# Fitting a minibinder to ElaA

How can a small protein grip a surface whose side chains are mostly small or unable to form hydrogen bonds? This site on the bacterial protein ElaA offers an alanine-rich helix and neighboring strands with nonpolar side chains, bordered by lysine, arginine and polar loops. A binder must cover the greasy parts while accommodating the polar ones.

Target sequence: MIFHAAGFAELDTWTLYALLKLRTDVFVVEQRCAYPELDGRDAEPGTRHLWFESNRVPIAYLRLLSDVEEGAPVVRIGRVATVKEARGQGLAGKLLVAALAAAGNTTCVLDAQTEVAEFYGKYGFKQTGPEFVEDGIPHVPMRRDIGG

Starting binder, 72 residues with three helices: NEEDLPPTEEELAAAENMFEFIQEEYPPDEEVVEFYKEVMKAAKTFGFSTPSQQRYSRVMREKLREKLKELQ

Backbone model:
């Protein structure tokens, strides 16, 4: 298994296609949620795409965005996905560790699907606001402060 | 330059905690080395690069060098 991290401009078209297919297959097709999964933020200069590959095929993915909350820079983690046949091997946890390492001393934020919020808690994320529903799925906002 | 100052105790602790997370999630040998090279490359090109982030990254690179010596 090989880890990769890249900005949008560093992705060749075949890799970009494969990453977007993985995301669409999980979030739109498998989860049966018709929404604009391509939200226009994949190409932002501060965005990083992190994934594992097996035999040149992406099997687990997440996206890092550069955001600002309450006047301070944050790293937003999202689009956490693993292909169905690769689940149960801890890949999401390994990607999350990679995301935290790349974010360094910067606070990380994310909106976790409520049923998996405990998973993020293992990595130091704490709930920061009330549950909300997005695309029919309950979520909680979570935050990990540096040093913590 | 502020990034050239010695790392703070918080930066050192954050780097140590991150290495602990990595060792729990990865085999300790060549995969950890390749993981660190790619992560450090991503961190250098990420959209924010504060003096604190640069000091943290320097500590992480030192830990990578120490790990490489253990593998040889």
């Amino acid at each position: 298994m090989i880890f990769h991290a890249a900005g949008f401009a560093e992705l060749d078209t075949w890799t970009l296609y494969a990453l977007l297919k993985l995301r669409t297959d999980v979030f739109v097709v498998e989860q049966r949620c018709a929404y604009p999964e391509l939200d226009g933020r994949d190409a932002e200069p501060g965005t990083r795409h992190l994934w594992f590959e097996s035999n040149r095929v992406p099997i687990a993915y997440l996206r890092l965005l550069s955001d600002v909350e309450e006047g301070a820079p944050v790293v937003r983690i999202g689009r956490v996905a693993t292909v169905k046949e690769a689940r149960g091997q801890g890949l999401a946890g390994k990607l999350l560790v990679a995301a935290l390492a790349a974010a360094g001393n910067t606070t990380c934020v994310l909106d976790a699907q409520t049923e998996v919020a405990e998973f993020y808690g293992k990595y130091g994320f704490k709930q920061t606001g009330p549950e909300f529903v997005e695309d029919g799925i309950p979520h909680v906002p979570m935050r990990r402060d540096i040093g913590g | 330059n502020e990034e050239d100052l010695p790392p703070t105790e918080e930066e050192l602790a954050a780097a140590e905690n991150m290495f602990e997370f990595i060792q729990e999630e990865y085999p300790p040998d060549e995969e950890v080395v390749e993981f660190y090279k790619e992560v450090m490359k991503a961190a250098k090109t990420f959209g924010f690069s504060t003096p604190s982030q640069q000091r943290y990254s320097r500590v992480m690179r030192e830990k990578l060098r120490e790990k490489l010596k253990e593998l040889q």

All structures and outcomes here come from computer prediction, and none is measured. Substitutions are always in the binder, and each variant is compared with the baseline, the best design so far.

## F21R/F46A

Q: Binder F21, in helix 1, rests on target V97, and F46, in the loop after helix 2, covers target R48, L64 and V75. What happens when both rings go?

A: The calculation has no real preference, so the baseline stays. R21 still reaches target V97 and adds Y123, while A46 only grazes R48 and A102. A gain may offset a loss, but the pair cannot be separated.

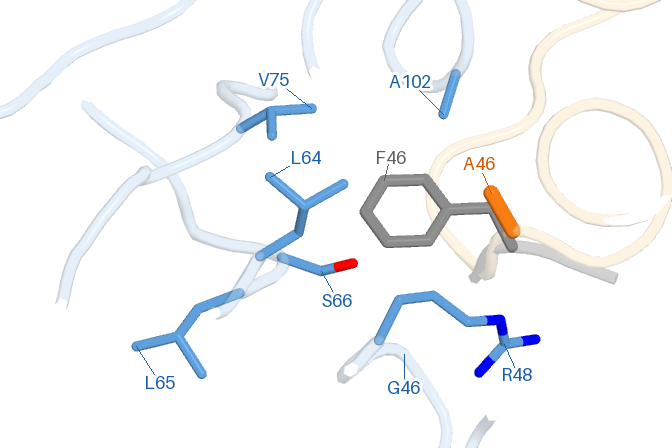
F46A near target R48, L64, V75 and A102, with the old side chain gray, the new one orange and target residues blue. These views use one predicted model apiece and draw its polar contacts as dashes; the description keeps to bonds found in a majority of the models.

## M18A/Y56Q

Q: Binder M18, in helix 1, lies against target L100 and A101, and Y56, in helix 3, against G104. Can alanine and glutamine stand in?

A: The pair is disfavored by the calculation and dropped. No reliable binding geometry emerges. Lost nonpolar surface is a plausible cause, at either position or both.

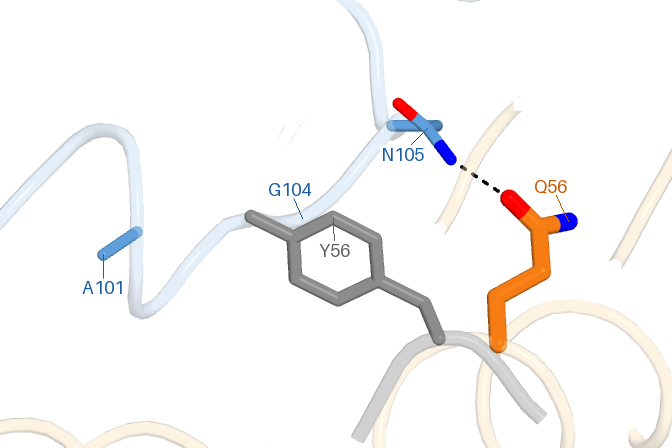
Y56Q beside target A101, G104 and N105.

## K37M/T45S

Q: In helix 2, binder K37 has no lasting target contact, while T45 hydrogen-bonds to target R48 through both backbone and side chain. What do methionine and serine do here?

A: The calculation strongly favors them, and this variant becomes the baseline. M37 makes no lasting contact, and S45 keeps only the backbone bond. Elsewhere, binder Y36 and M40 settle onto target V97 and A101, and Q53 bonds to the backbone of target A103, while binder I22 and E38 lose contact. Helix 2 may sit better, though neither substitution can claim the credit alone.

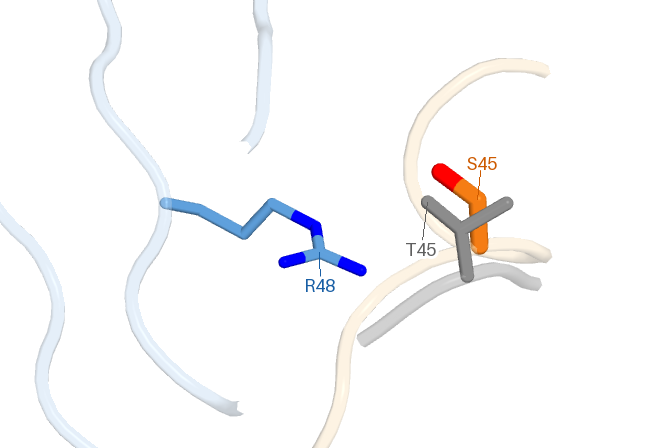
T45S next to target R48.

## Y26A/F48L

Q: Binder loop residue Y26 touches target K94 and V97 and hydrogen-bonds to the K94 backbone. F48, in the next loop, contacts target L64, V75 and A103. Will smaller side chains serve?

A: They are strongly disfavored, and the baseline stands. A26 loses steady contact, and L48 merely brushes target A102. Both rings probably fill space that the replacements cannot.

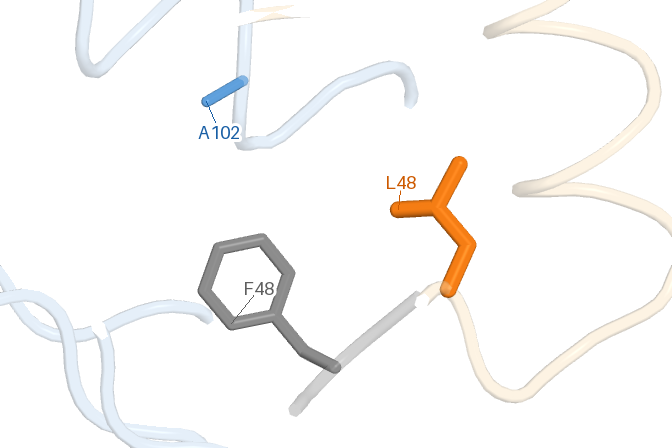
F48L near target A102, with the old binder laid onto the new pose.

## S45A/Y56F

Q: The backbone of binder S45 bonds to target R48, while Y56 lies on target G104 and bonds to the A101 backbone. What if each loses its hydroxyl?

A: This variant is heavily disfavored and set aside. F56 still covers target G104 but cannot make the hydroxyl's bond, and A45 loses its hold on R48. Alanine has the same backbone atoms, so the serine side chain may help position them.

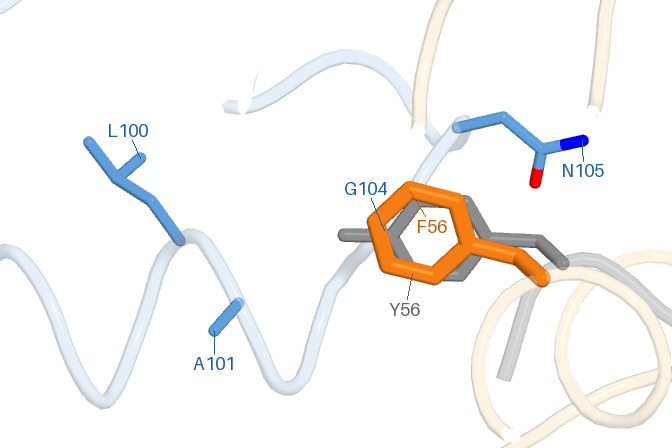
Y56F with target L100, A101, G104 and N105.

## M18L/F35L

Q: Binder M18 meets target L100 and A101, and F35, in helix 2, meets target F3, F52 and A98. Is leucine interchangeable with them?

A: The calculation disfavors the exchange, leaving the baseline unchanged. L18 keeps its partners, but L35 misses target A98. Binder Y36 gains contacts, while Y26, F46 and Y56 each give some up. Side-chain shape seems to matter as well as greasiness.

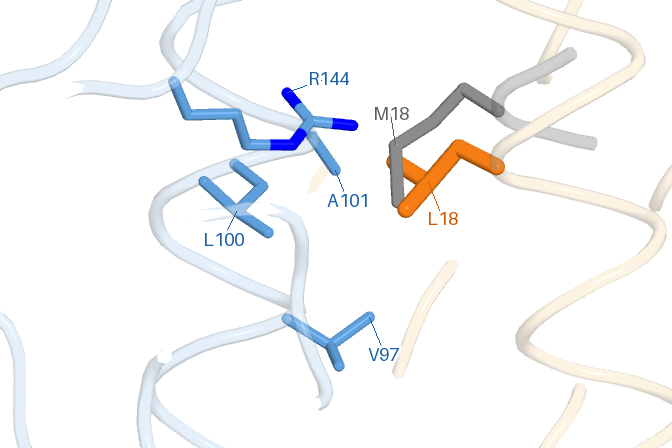
M18L among target V97, L100, A101 and R144.

## A43I/S45Q

Q: Late in helix 2, binder A43 touches target A102, and S45 bonds to target R48. How do larger residues fare?

A: They are strongly disfavored and not kept. I43 still touches target A102, but Q45 has no steady partner. Despite new contacts elsewhere, binder F35 leaves target F3 and A98. The extra bulk may shift the helix.

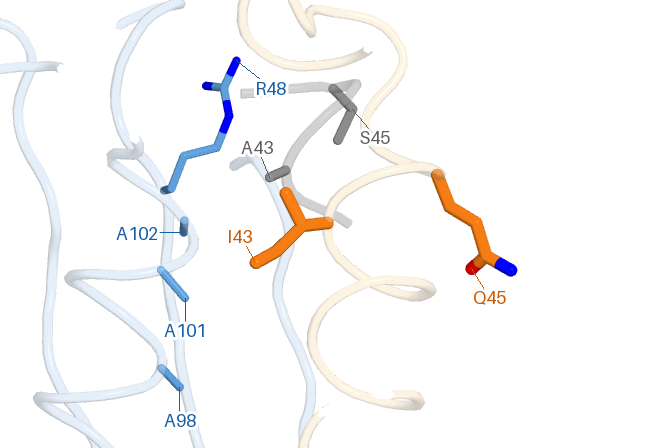
A43I/S45Q near target R48, A98, A101 and A102.

## F21L/F46L

Q: Binder F21 now contacts target V97 and Y123, and F46 contacts target A5, R48, L64 and A102. What follows from leucine at both?

A: The baseline is favored by a wide margin. L21 loses target Y123, and L46 loses L64, although its backbone bonds to R48. Shorter reach could explain this, but F21R/F46A is tolerated in the starting design, so the rings are not required in every setting.

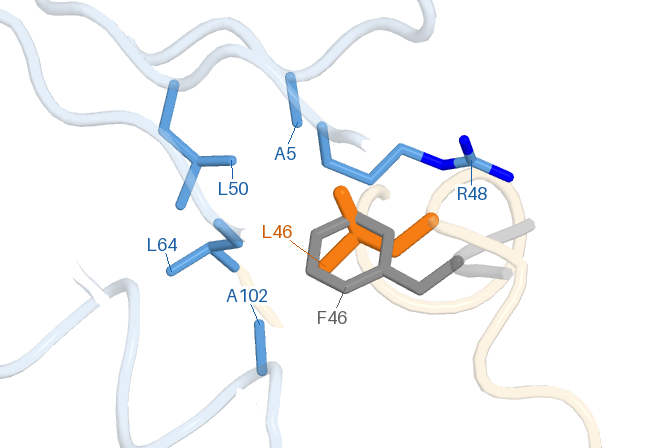
F46L with target A5, R48, L50, L64 and A102.

## F21I/F46L

Q: Suppose isoleucine replaces binder F21 against target V97 and Y123, with leucine again replacing F46 beside target R48 and L64. What then?

A: The calculation strongly disfavors this pair too, and it is discarded. I21 retains both partners, while L46 misses target L64 and A102, and binder F35 slips off target A98. Suspicion falls on the shared F46L, though it is never tested alone.

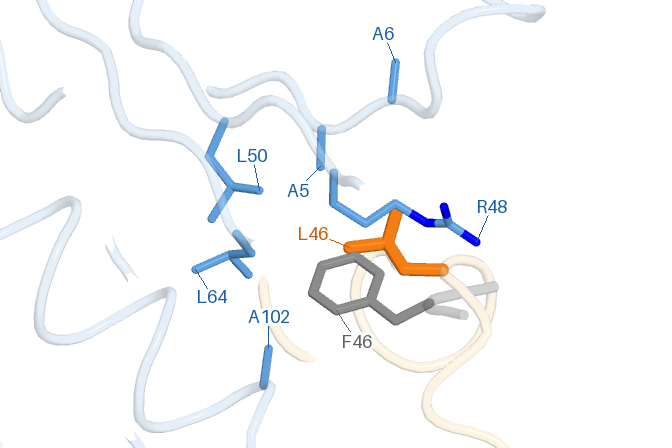
F46L surrounded by target A5, A6, R48, L50, L64 and A102.

## Y36F/E66K

Q: Binder Y36, in helix 2, rests on target V97 and A101, while E66, in helix 3, has no stable target contact. What comes of removing a hydroxyl and reversing a charge?

A: The variant is favored by the calculation and becomes the baseline. F36 contacts target V97, and K66 stays off the interface. Phenylalanine may suit this nonpolar patch, but the contacts show no clear gain, and the charge change could contribute.

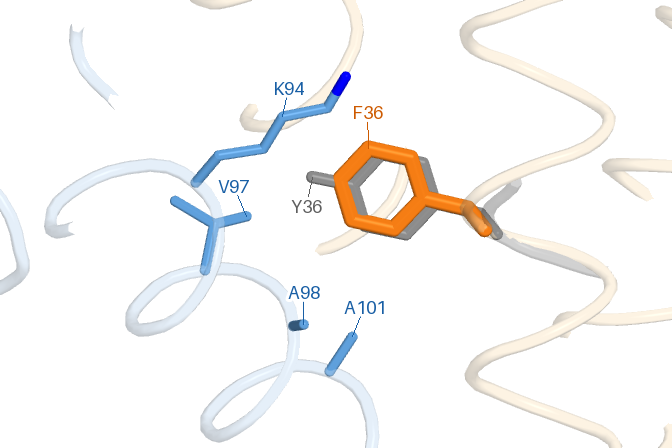
Y36F beside target K94, V97, A98 and A101.

## E3D/E25Q

Q: Binder E3, in the opening loop, makes no lasting contact, while E25, in helix 1, forms a salt bridge with target K122. What if one is shortened and the other neutralized?

A: The calculation is essentially indifferent, so the baseline remains. D3 stays uninvolved, and Q25 leans on target Y123 instead. The salt bridge appears replaceable, perhaps because water weakens exposed charge pairs.

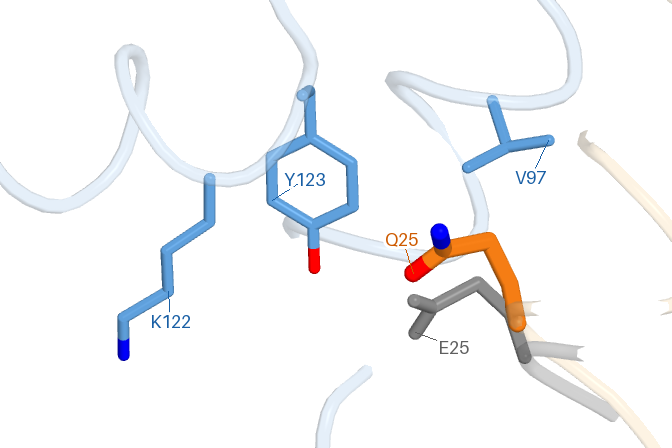
E25Q near target V97, K122 and Y123.

## A14D/F21H

Q: In helix 1, binder A14 skims target N105, and F21 lies on target V97 and Y123. How are more polar residues received?

A: Both are left behind, as the calculation strongly disfavors the pair. D14 meets target I146, a poor partner for a charge. H21 touches target K122 and hydrogen-bonds to Y123 but leaves V97, which every other residue tried here reaches. Either change could be costly.

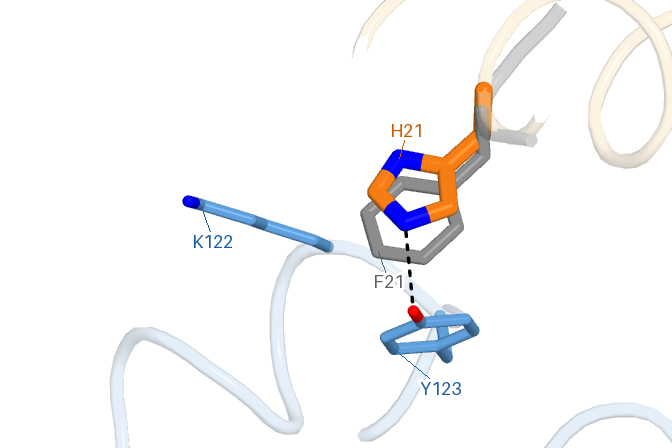
F21H by target K122 and Y123, with the old binder laid onto the new pose.

## M18F/G47A

Q: Binder M18 covers target L100 and A101, and loop residue G47 lightly touches target G46, R48 and S66. What does added bulk do?

A: The result is disfavored, and the baseline holds. F18 keeps the same partners, and A47 has no steady contact. Binder F21 leaves target V97, while F48 trades target L64 and A103 for S66, P73 and V74. The substitutions seem to displace their neighbors.

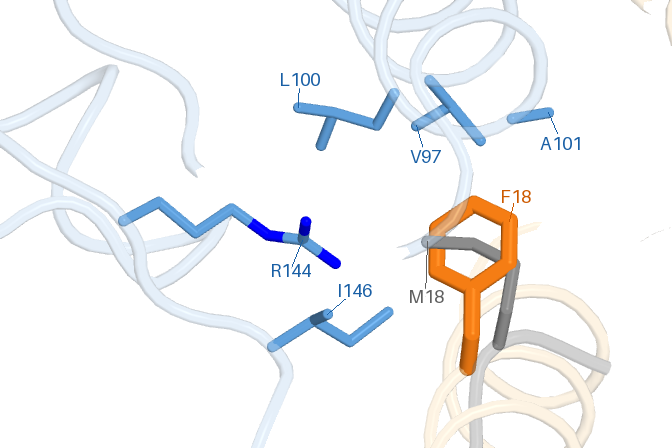
M18F among target V97, L100, A101, R144 and I146.

## E11K/F48L

Q: Binder E11, in helix 1, just reaches target N105, and F48 sits against target L64, V75 and A103. How do lysine and leucine compare?

A: Strongly disfavored, they are not adopted. The prediction gives no dependable placement for the binder. F48L also appears in Y26A/F48L, which suggests that the ring matters without excluding an effect of E11K.

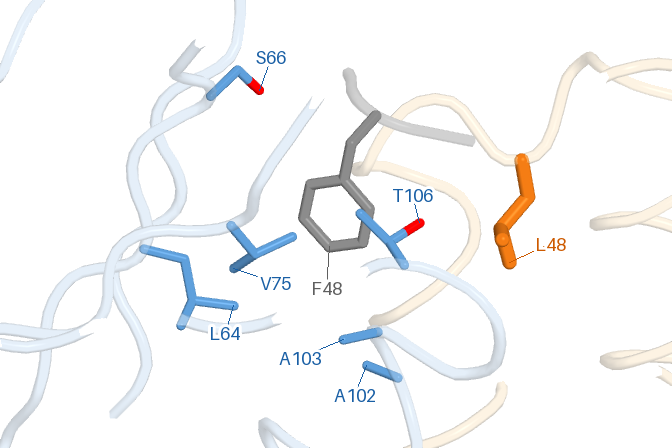
F48L near target L64, V75 and A103, with the variant laid onto the earlier design's pose.

## Y26F/G47P

Q: Binder Y26 contacts target K94 and V97 and bonds to the K94 backbone, while G47 skirts target G46, R48 and S66. What if one loses its hydroxyl and the other its flexibility?

A: Neither design is clearly favored, so the baseline is retained. F26 keeps the packing without the bond, and P47 rests on target G46 and R48. The ring at binder position 26 may matter more than its hydroxyl, unless proline's new contacts mask a loss.

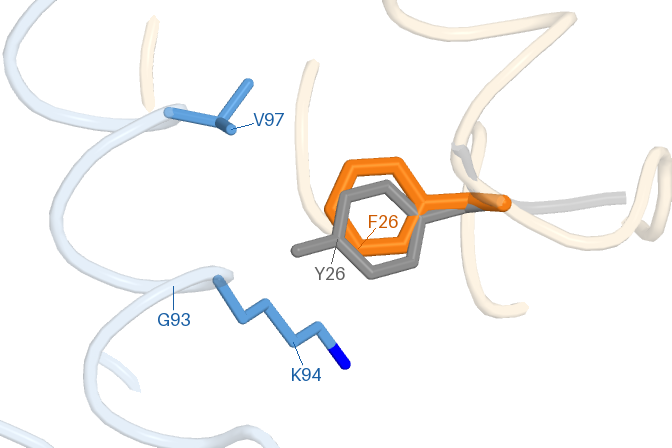
Y26F with target G93, K94 and V97.

## F35L/M40R

Q: In helix 2, binder F35 contacts target F3, F52, K94 and A98, and M40 lies on target A101. What do leucine and arginine make of these places?

A: The calculation strongly disfavors them, and the baseline is kept. No trustworthy complex is predicted. A smaller residue at 35 and a charge against alanine could each undermine the nonpolar contact.

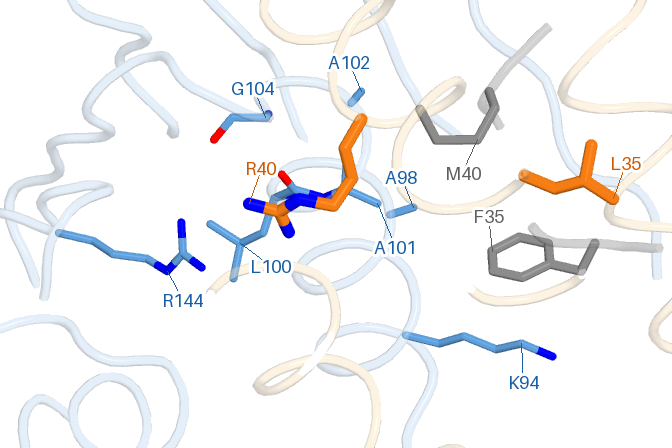
F35L/M40R near target K94, A98 and A101, with the variant laid onto the earlier design's pose.

## The resulting design

The best design carries Y36F/K37M/T45S/E66K. The calculation strongly favors it over the start and predicts its interface with confidence.

Final binder: NEEDLPPTEEELAAAENMFEFIQEEYPPDEEVVEFFMEVMKAAKSFGFSTPSQQRYSRVMREKLRKKLKELQ

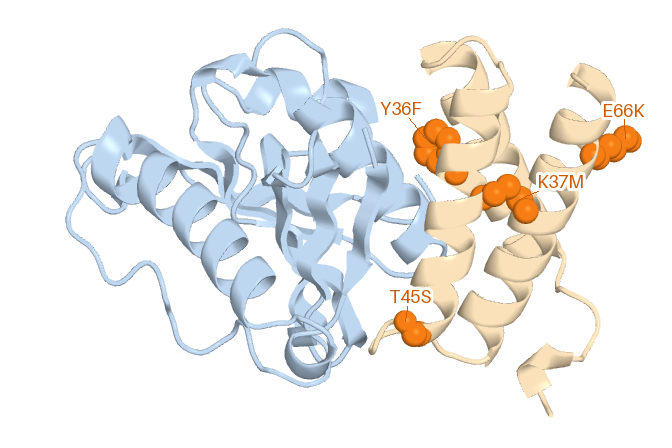
The whole final complex, with the target pale blue, the binder pale orange and side chains that differ from the start as orange spheres.

## What the predictions favor for ElaA

Because substitutions come in pairs, preferences at single positions are inferences. The predictions favor nonpolar cover for the target helix around V97, L100 and A101, supplied by binder M18, F21, F36 and M40, with an aromatic ring at 26. Binder F35 reaches target F3 and F52, while F46 and F48 cover the strands around target L64.

At the polar border, they favor serine at binder position 45, whose backbone bonds to target R48, and tyrosine at 56, bonded to the target A101 backbone. Binder S52 and Q53 also bond to the target's N105 loop, though neither is varied. The salt bridge from binder E25 and the hydroxyl of Y26 appear more negotiable.

The changes to avoid are those found in disfavored variants: leucine at binder positions 35, 46 or 48, replacement of M18, extra bulk at 43 and 45, and charge at 14 or 40, where it would face nonpolar target surface.